# Substitutions in a minibinder against a phage lysozyme family protein

The surface covered by the binder was a mix of helices and loops, with an aromatic, hydrophobic patch, a stretch of small residues offering backbone hydrogen bonds, and scattered lysines. It belonged to a ZliS lysozyme family protein from an uncultured Caudovirales phage.

Target sequence: MLSNWDESFKLVIQSEGGFTNDQKDKGNHLPDGREGCTMLGCTQAVWETYVGKQVTQEEMKQLKADDVKPLYKKNYWDSVRGDDLPVGMDYAVFDFAINAGPNAARKMTQTALGVTSDGVFGPATLNAIKNANGVELLGKFTDAKVKFYQGLSNFDVYGKGWLKRCSHVQQVATEMIG

Starting binder, 77 residues: RRFPTPEDFEPDTLDGARYFAQFLVAAATNERARERARDFLEVAKRSELHRDAIEDGRELLEARDPEAYAELERALR

Structure prediction before any mutation:
Amino acid sequence: MLSNWDESFKLVIQSEGGFTNDQKDKGNHLPDGREGCTMLGCTQAVWETYVGKQVTQEEMKQLKADDVKPLYKKNYWDSVRGDDLPVGMDYAVFDFAINAGPNAARKMTQTALGVTSDGVFGPATLNAIKNANGVELLGKFTDAKVKFYQGLSNFDVYGKGWLKRCSHVQQVATEMIG
Amino acid sequence: RRFPTPEDFEPDTLDGARYFAQFLVAAATNERARERARDFLEVAKRSELHRDAIEDGRELLEARDPEAYAELERALR
């Protein structure tokens, strides 16, 4: 729902770290060989692509949440059709898209619905979401996320944190539903 | 400065898939990144996460740079 974009972004951005130029993070390597950085979960590579020009790490460090908000909407929220999703599922799907990418998030939603998981939110998928019980669909989506994380090769290192996030997002999204 | 290798895009991890997706996004503005995207096709065979990252990159490029999108499509066949 368009009305839930601001709150969903605020919740997600609170979880993102500040500035880092740690070169052990491969996301901080620019495609042209420059050393890059990340600010508010947005890499310099992604930011330069979005604004259409090179920037400095100091310019990256000065970015605020409102600066990156349009990028998050275009690349994640709009990609999962957040404006067309019911309140609660819009936040939950957006949150997972940040972590695993929009195509994985769309496929996860379709798995939770029991429809074809092709990653395309066409009329059939959107109608199925609109007809679903919100709390039940959110529960199935969360169960599918837990199974996804449990299948990752580094679950034994990060799994506790990932499952804690799953529970948190489900709780907040359930409160959004009312 | 060493350019990424296929091993840098760790299969079956979110970090590896996220890094690969960011590289595909950069391909729209950097010829060297586009050439390297083709070298990483074997990575996509290793996990569904990397196939999802390719689809995310295609979606982004299709809207901004149709020629880069067409080149990426050829490389992914």
């Amino acid at each position: 729902m368009l009305s839930n974009w601001d709150e969903s972004f605020k919740l997600v951005i609170q979880s993102e770290g500040g500035f880092t130029n740690d070169q052990k993070d491969k996301g901080n390597h620019l495609p042209d060989g420059r050393e890059g950085c990340t600010m508010l979960g947005c890499t310099q590579a992604v930011w330069e692509t979005y604004v259409g020009k090179q920037v400095t790490q100091e310019e990256m460090k000065q970015l605020k949440a409102d600066d990156v908000k349009p990028l998050y909407k275009k690349n994640y929220w709009d990609s999962v059709r957040g404006d067309d999703l019911p309140v609660g599922m819009d936040y939950a799907v957006f949150d997972f898209a940040i972590n695993a990418g929009p195509n994985a998030a769309r496929k996860m939603t379709q798995t939770a619905l029991g429809v074809t998981s092709d990653g395309v939110f066409g009329p059939a998928t959107l109608n199925a979401i609109k007809n679903a019980n919100g709390v039940e669909l959110l529960g199935k989506f969360t169960d599918a996320k837990v199974k996804f994380y449990q299948g990752l090769s580094n679950f034994d290192v990060y799994g506790k944190g990932w499952l804690k996030r799953c529970s948190h997002v489900q709780q907040v999204a359930t409160e959004m539903i009312g | 400065r060493r350019f990424p290798t296929p091993e840098d895009f760790e299969p079956d991890t979110l970090d590896g898939a996220r890094y690969f997706a960011q590289f595909l996004v950069a391909a729209a503005t950097n010829e060297r990144a586009r050439e390297r995207a083709r070298d990483f096709l074997e990575v996509a065979k290793r996990s569904e996460l990397h196939r999802d990252a390719i689809e995310d990159g295609r979606e982004l490029l299709e809207a901004r740079d149709p020629e880069a999108y067409a080149e990426l499509e050829r490389a992914l066949r």

Each effect reported here rests on a prediction of how well the two proteins fit together, so structures and outcomes alike were computed, not measured. Every design was made from the best one so far, the current lead, and compared with it. Substitutions were always in the binder.

## 1. Leu14 to Thr and Asp56 to Gln

Leu14, in the binder's first helix, nestled against the target's Ala100, Phe148, Tyr149, Leu152 and Trp162. Asp56, in the third helix, lay against target Gly101 and Pro102 and hydrogen-bonded to the backbone of Asn103.

Replacing both gave what was likely a far poorer binder, with no reliable predicted pose. Threonine offers less hydrophobic surface and glutamine lacks aspartate's charge, so either could have been responsible.

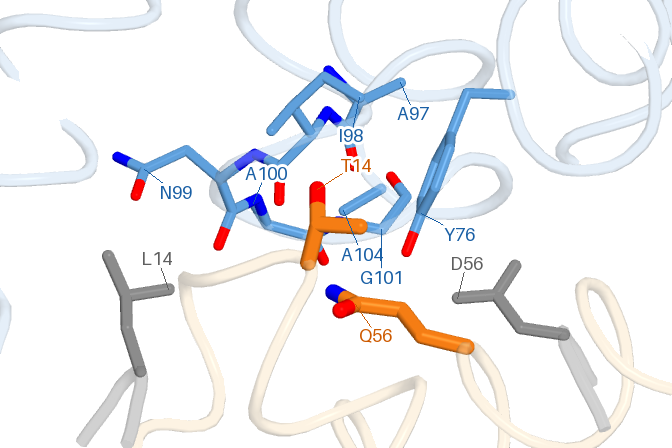
Leu14 to Thr and Asp56 to Gln on the earlier pose, with old side chains gray, new ones orange and target residues, including Asn99, Ala100 and Gly101, blue. The close-ups each come from a single predicted structure, whose polar contacts are dashed; some don't hold up in repeat predictions, and the text doesn't count them.

## 2. Arg18 to His and Asp56 to Met

The binder's Arg18, in the first helix, hydrogen-bonded to the backbone of target Gly41, while Asp56 engaged that of Asn103.

The prediction flagged a possible large loss of affinity, and the binder could not be placed with confidence. Histidine has a shorter reach than arginine, and methionine is a poor hydrogen-bond acceptor, but their effects could not be separated.

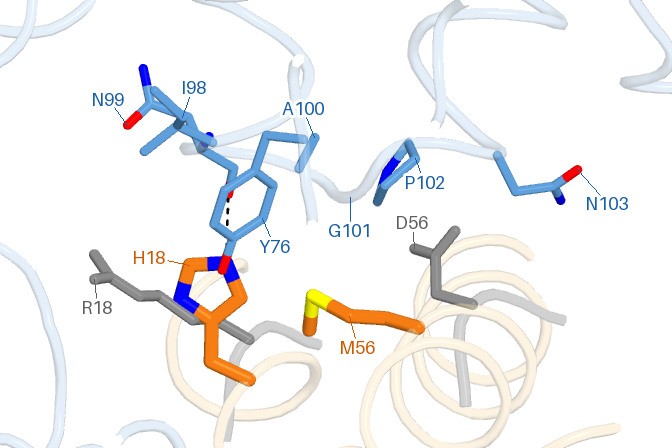
Arg18 to His and Asp56 to Met, with target Tyr76 and Ile98 through Asn103.

## 3. Thr13 to Tyr and Gln22 to Asn

Thr13, in the loop before the binder's first helix, rested on target Asn154. Gln22, within that helix, touched target Thr43 and Val46.

Where both substitutions were made, predicted affinity slipped, and the binding arrangement became uncertain. The added ring may have crowded the loop, or the shorter amide may have fallen short of its partners.

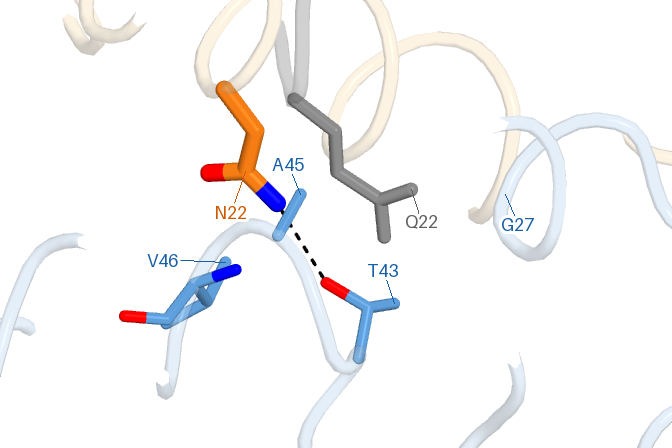
Gln22 to Asn, with target Gly27, Thr43, Ala45 and Val46.

## 4. Asn30 to Tyr and His50 to Arg

The binder's Asn30, in a loop, only grazed target Asp32, and His50, in the third helix, had no consistent partner on the target.

After these substitutions, the computed affinity was lower and no dependable pose emerged. The sparse original contacts did not explain the loss.

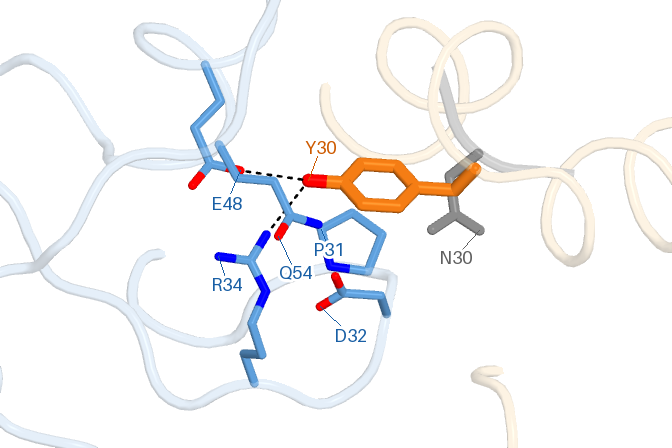
Asn30 to Tyr, with target Pro31, Asp32 and Arg34.

## 5. Gln22 to Lys and Leu49 to Phe

The binder's Gln22 lay against target Thr43 and Val46. Leu49, in the third helix, met target Phe148 in the hydrophobic patch.

This variant showed much poorer predicted binding and had no convincing placement. Lysine may have brought charge where a neutral amide fitted, or phenylalanine may have been too bulky beside Phe148.

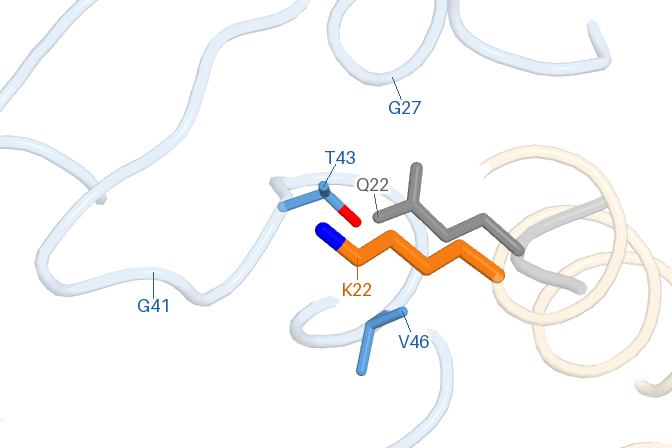
Gln22 to Lys, with target Gly27, Gly41, Thr43 and Val46.

## 6. Leu14 to Trp

Here only Leu14 changed, the binder residue seated among the target's Ala100, Phe148, Tyr149, Leu152 and Trp162.

The model suggested that tryptophan left affinity far lower than before, and it found no trustworthy pose. Hydrophobicity alone was evidently insufficient. Together with the threonine design, this suggested a pocket suited to leucine's size and shape.

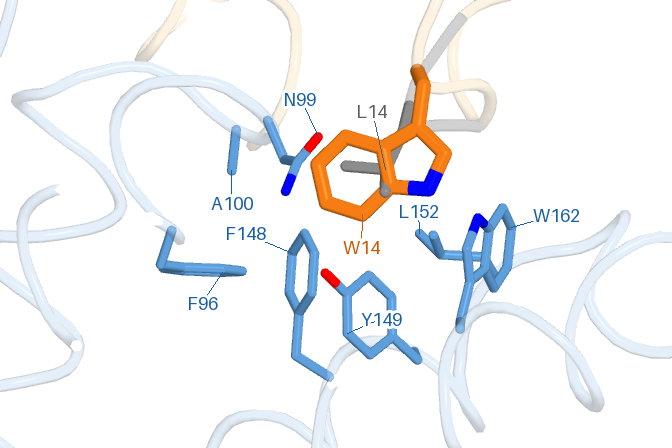
Leu14 to Trp, with target Ala100, Phe148, Tyr149, Leu152 and Trp162.

## 7. Arg1 to Lys and Leu49 to Ala

Arg1, at the binder's N-terminus, touched target Gly33 and Glu35, while Leu49 covered target Phe148.

The pair likely made a much poorer binder, whose position was unresolved. Lysine kept the positive charge, whereas alanine removed most of a hydrophobic side chain. That made position 49 the more plausible cause, although it was never changed alone.

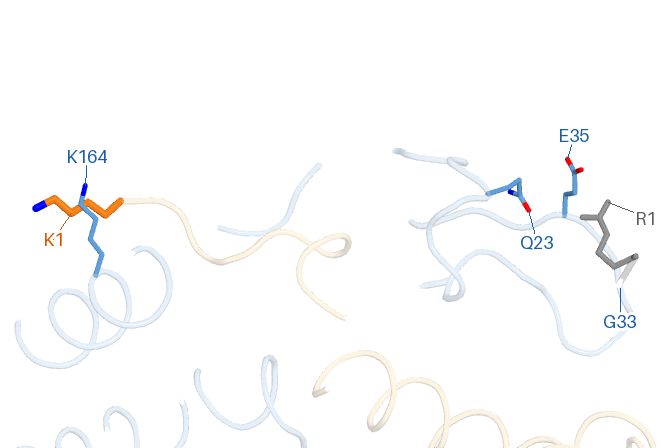
Arg1 to Lys on the earlier pose, with target Gly33 and Glu35.

## 8. Asp8 to Glu and Gly57 to Asn

Asp8, in the binder's opening loop, leaned on target Lys26. Gly57, in the third helix, made no lasting contact with the target.

The prediction pointed to a possible affinity gain, and this design became the current lead. Glu8 only brushed Lys26, and Asn57 found no regular partner. Elsewhere, binder Leu14 gained contact with target Asn99, while binder Glu59 lost its hydrogen bond to Ser79 and salt bridge to Arg106. These contacts did not clearly explain the gain. Replacing a flexible glycine may have steadied the helix, but neither substitution was tested alone.

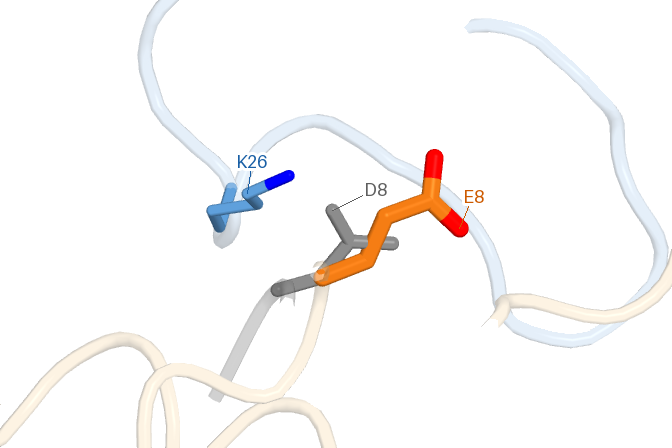
Asp8 to Glu, with target Lys26.

## 9. Glu10 to Asp and Asp56 to Tyr

Glu10, also in the binder's opening loop, made glancing contact with target Lys26. Asp56 still sat against target Gly101, Pro102 and the Asn103 backbone.

With both replaced, predicted affinity fell steeply and the pose was uncertain. Every replacement of Asp56 had now accompanied a large loss, consistent with a need for a compact carboxylate, but each had come with a second substitution.

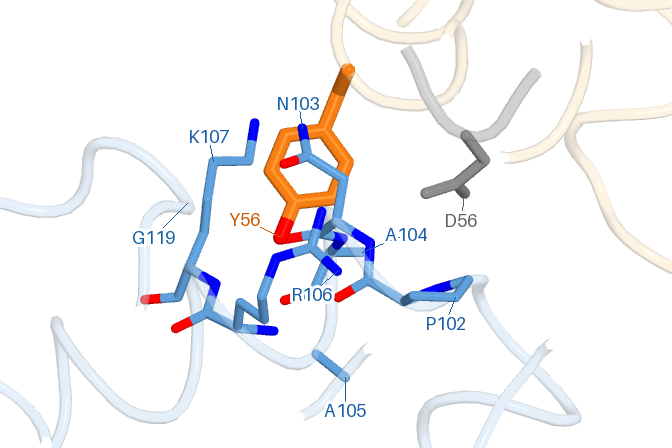
Asp56 to Tyr on the earlier pose, with target Pro102 through Lys107.

## 10. Thr13 to Tyr

Tyrosine was now introduced alone at binder position 13, where threonine rested on target Asn154.

After this substitution, the modelled affinity was much lower. Tyr13 still touched Asn154, but the binder shifted. Its Tyr19 left target His29, its Gln22 left Ala45, and its Asp15 moved away from the like-charged Asp25. The large ring probably fitted only by displacing the binder, at the expense of packing along the first helix.

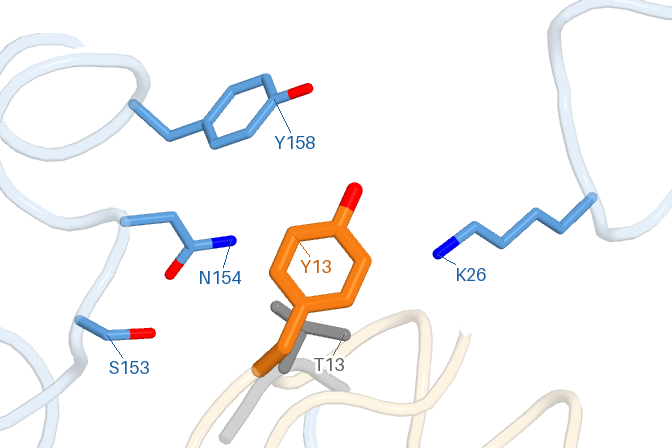
Thr13 to Tyr, with target Lys26, Ser153, Asn154 and Tyr158.

## 11. Arg18 to Thr

In the current lead, the binder's Arg18 hydrogen-bonded to the backbone of target Asn99.

The threonine variant showed essentially unchanged predicted binding and was not carried forward. Thr18 merely skimmed target Gly27, and binder Arg1 lost contact with target Gly33. The arginine's hydrogen bond thus seemed dispensable, which hinted that Asp56 to Met had been the costlier substitution in design 2.

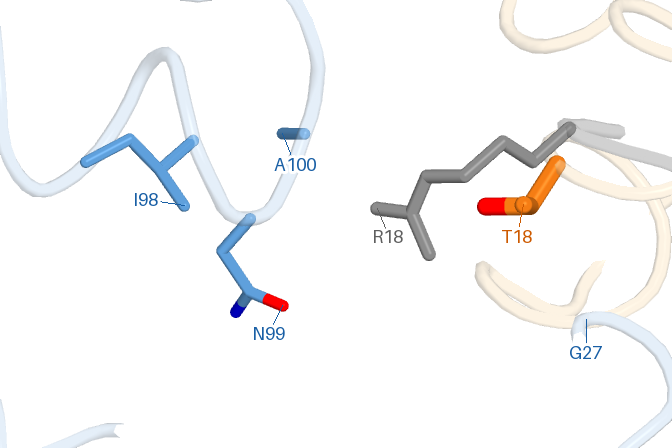
Arg18 to Thr, with target Gly27, Ile98, Asn99 and Ala100.

## 12. Thr13 to Ser

This substitution removed a methyl group from the binder's Thr13, which lay against target Asn154.

The model suggested that affinity stayed about where it was, and the current lead was kept. Ser13 made only light contact with target Ser153 and Asn154. Close packing here apparently mattered little, provided the side chain stayed small and perhaps kept its hydroxyl.

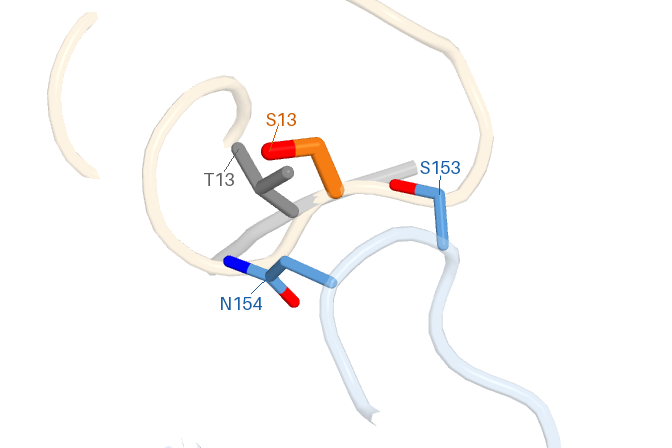
Thr13 to Ser, with target Ser153 and Asn154.

## 13. Thr13 to Ala and Tyr19 to Phe

The binder's Thr13 touched target Asn154, and Tyr19, in the first helix, lay against target Lys26 and His29.

The result was likely a far poorer binder, and no pose could be trusted. Both substitutions removed a hydroxyl. Neither residue had a listed hydrogen bond to the target, so the contacts did not show which loss mattered or why.

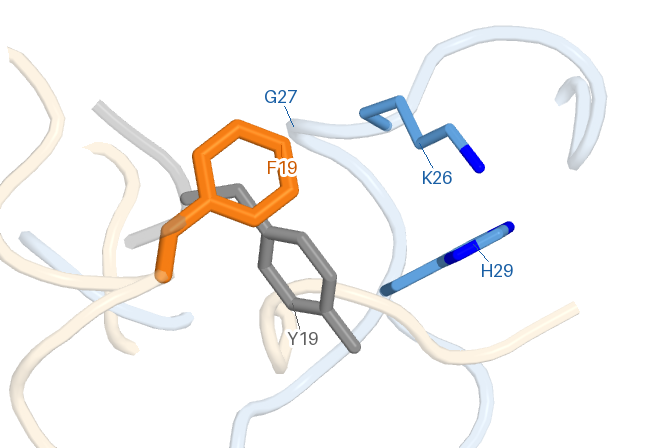
Tyr19 to Phe on the earlier pose, with target Lys26, Gly27 and His29.

## 14. Thr29 to Asp and Ala53 to Arg

Neither Thr29, at the end of the binder's first helix, nor Ala53, in the third, touched the target consistently.

The prediction signalled a possible affinity gain, making this design the current lead. Asp29 had no stable partner in this structure, while Arg53 just reached target Asn99, Ala100 and Gly101. Binder Leu14 traded contact with Asn99 for contact with Tyr149. Better seating in the hydrophobic patch may have helped, but neither substitution could be credited individually.

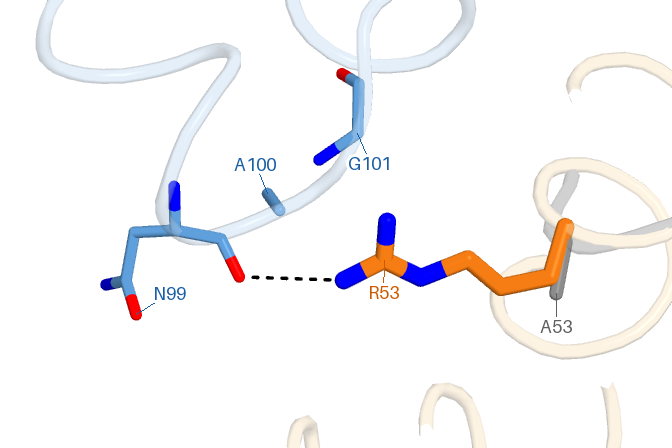
Ala53 to Arg, with target Asn99, Ala100 and Gly101.

## 15. Asp52 to Gln

Asp52, in the binder's third helix, hydrogen-bonded to target Asn103, touched Ala104 and formed a salt bridge with Lys107.

Where glutamine took its place, predicted affinity dropped sharply and the binder lacked a credible pose. A longer, neutral side chain could not keep the salt bridge and probably fitted less well against Asn103.

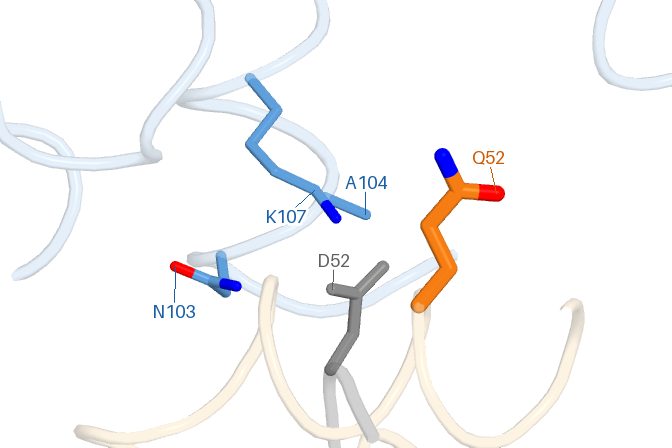
Asp52 to Gln on the earlier pose, with target Asn103, Ala104 and Lys107.

## 16. Glu48 to Ala

Glu48, a turn earlier in the same binder helix, also formed a salt bridge with target Lys107.

After this substitution, the predicted affinity was much higher, and the design became the current lead. Ala48 made no persistent contact with the target, so new contacts did not explain the gain. The salt bridge may have been redundant with that of Asp52, and alanine may have stabilized the helix or relieved crowding of negative charges.

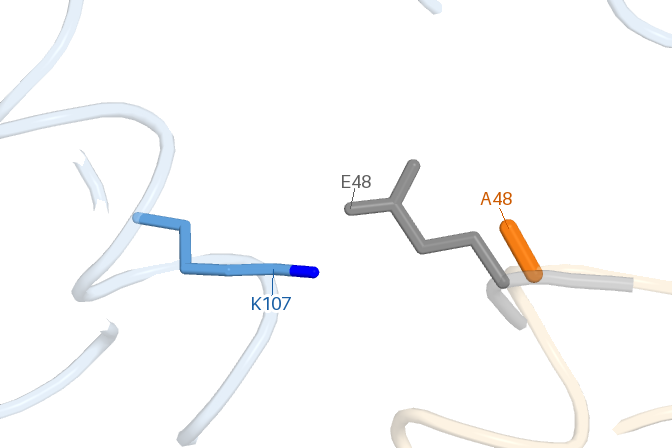
Glu48 to Ala, with target Lys107.

## 17. Asn30 to Asp

In the current lead, the binder's loop residue Asn30 had no regular contact with the target.

The aspartate variant showed poorer predicted binding. Asp30 also lacked a partner, and binder Gln22 even gained a hydrogen bond to the backbone of target His29, so the contacts left the loss unexplained. Since the tyrosine in design 4 also accompanied a loss, asparagine may have helped shape this loop.

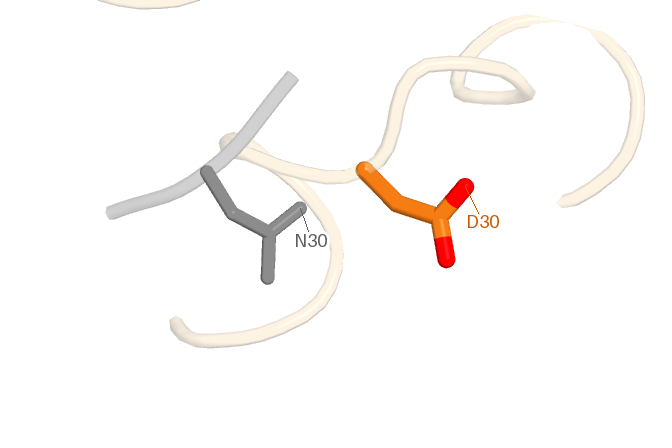
Asn30 to Asp, with the earlier binder laid onto the new pose and no target residue close enough to draw.

## 18. Glu10 to Gln

This substitution neutralized the binder's Glu10, which lightly touched target Lys26, while preserving its length.

The model suggested that it left affinity far lower than before. Gln10 still grazed Lys26, but binder Gln22 lost its hydrogen bond to the backbone of target Gly27. Attraction between the carboxylate and Lys26 may have helped position this region despite their slight contact.

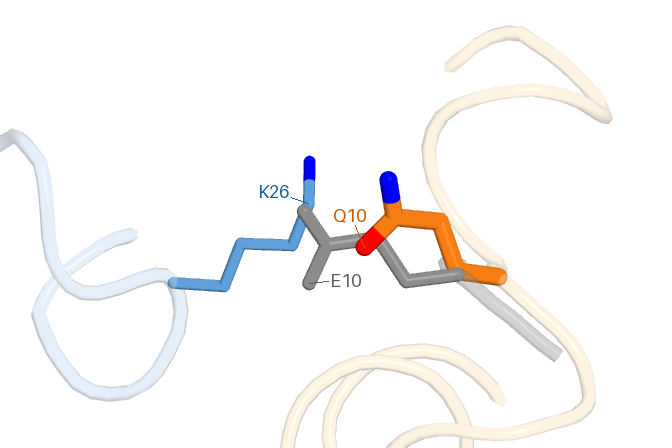
Glu10 to Gln, with target Lys26.

## The resulting binder

Design 16 was the best overall, with a confidently modelled interface and far better predicted binding than the start. It carried Asp8 to Glu, Thr29 to Asp, Glu48 to Ala, Ala53 to Arg and Gly57 to Asn.

Final sequence: RRFPTPEEFEPDTLDGARYFAQFLVAAADNERARERARDFLEVAKRSALHRDRIEDNRELLEARDPEAYAELERALR

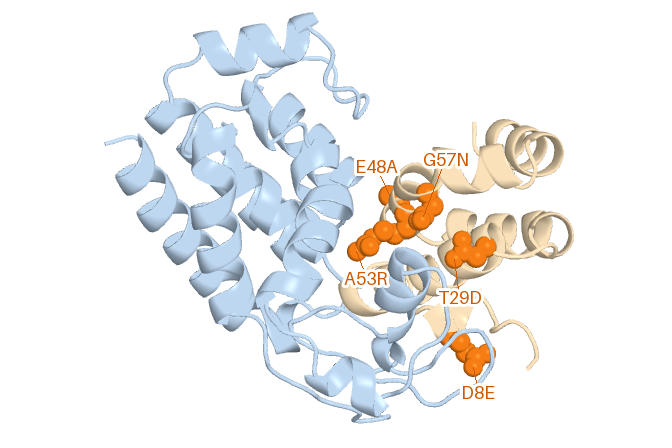
The whole final complex, with the target pale blue, the binder pale orange and side chains that differ from the start as orange spheres.

## What this target wants from a binder

The predictions favored a medium-sized aliphatic anchor at binder position 14, where leucine fitted the target's Ala100, Phe148, Tyr149, Leu152 and Trp162 and tryptophan was poorly tolerated. Leu49 added cover on Phe148. They also favored short acidic side chains facing target Gly101 through Lys107, with direct evidence for Asp52 and only paired substitutions supporting Asp56. At position 48, alanine was preferred to a second acid reaching for Lys107.

Near target Lys26, the predictions favored a negative charge at binder position 10, with Glu8 and Tyr19 providing further contact. In the final model, binder Gln22 hydrogen-bonded to target Gly27 and Thr43, Asp29 to Thr49, and Asp12 to Ser153, although none was tested alone. Position 13 suited a small threonine or serine, position 30 did best as asparagine, and position 18 did not need arginine.

Above all, the predictions argued against bulky rings at binder positions 13 and 14, and against neutralizing Glu10 or Asp52.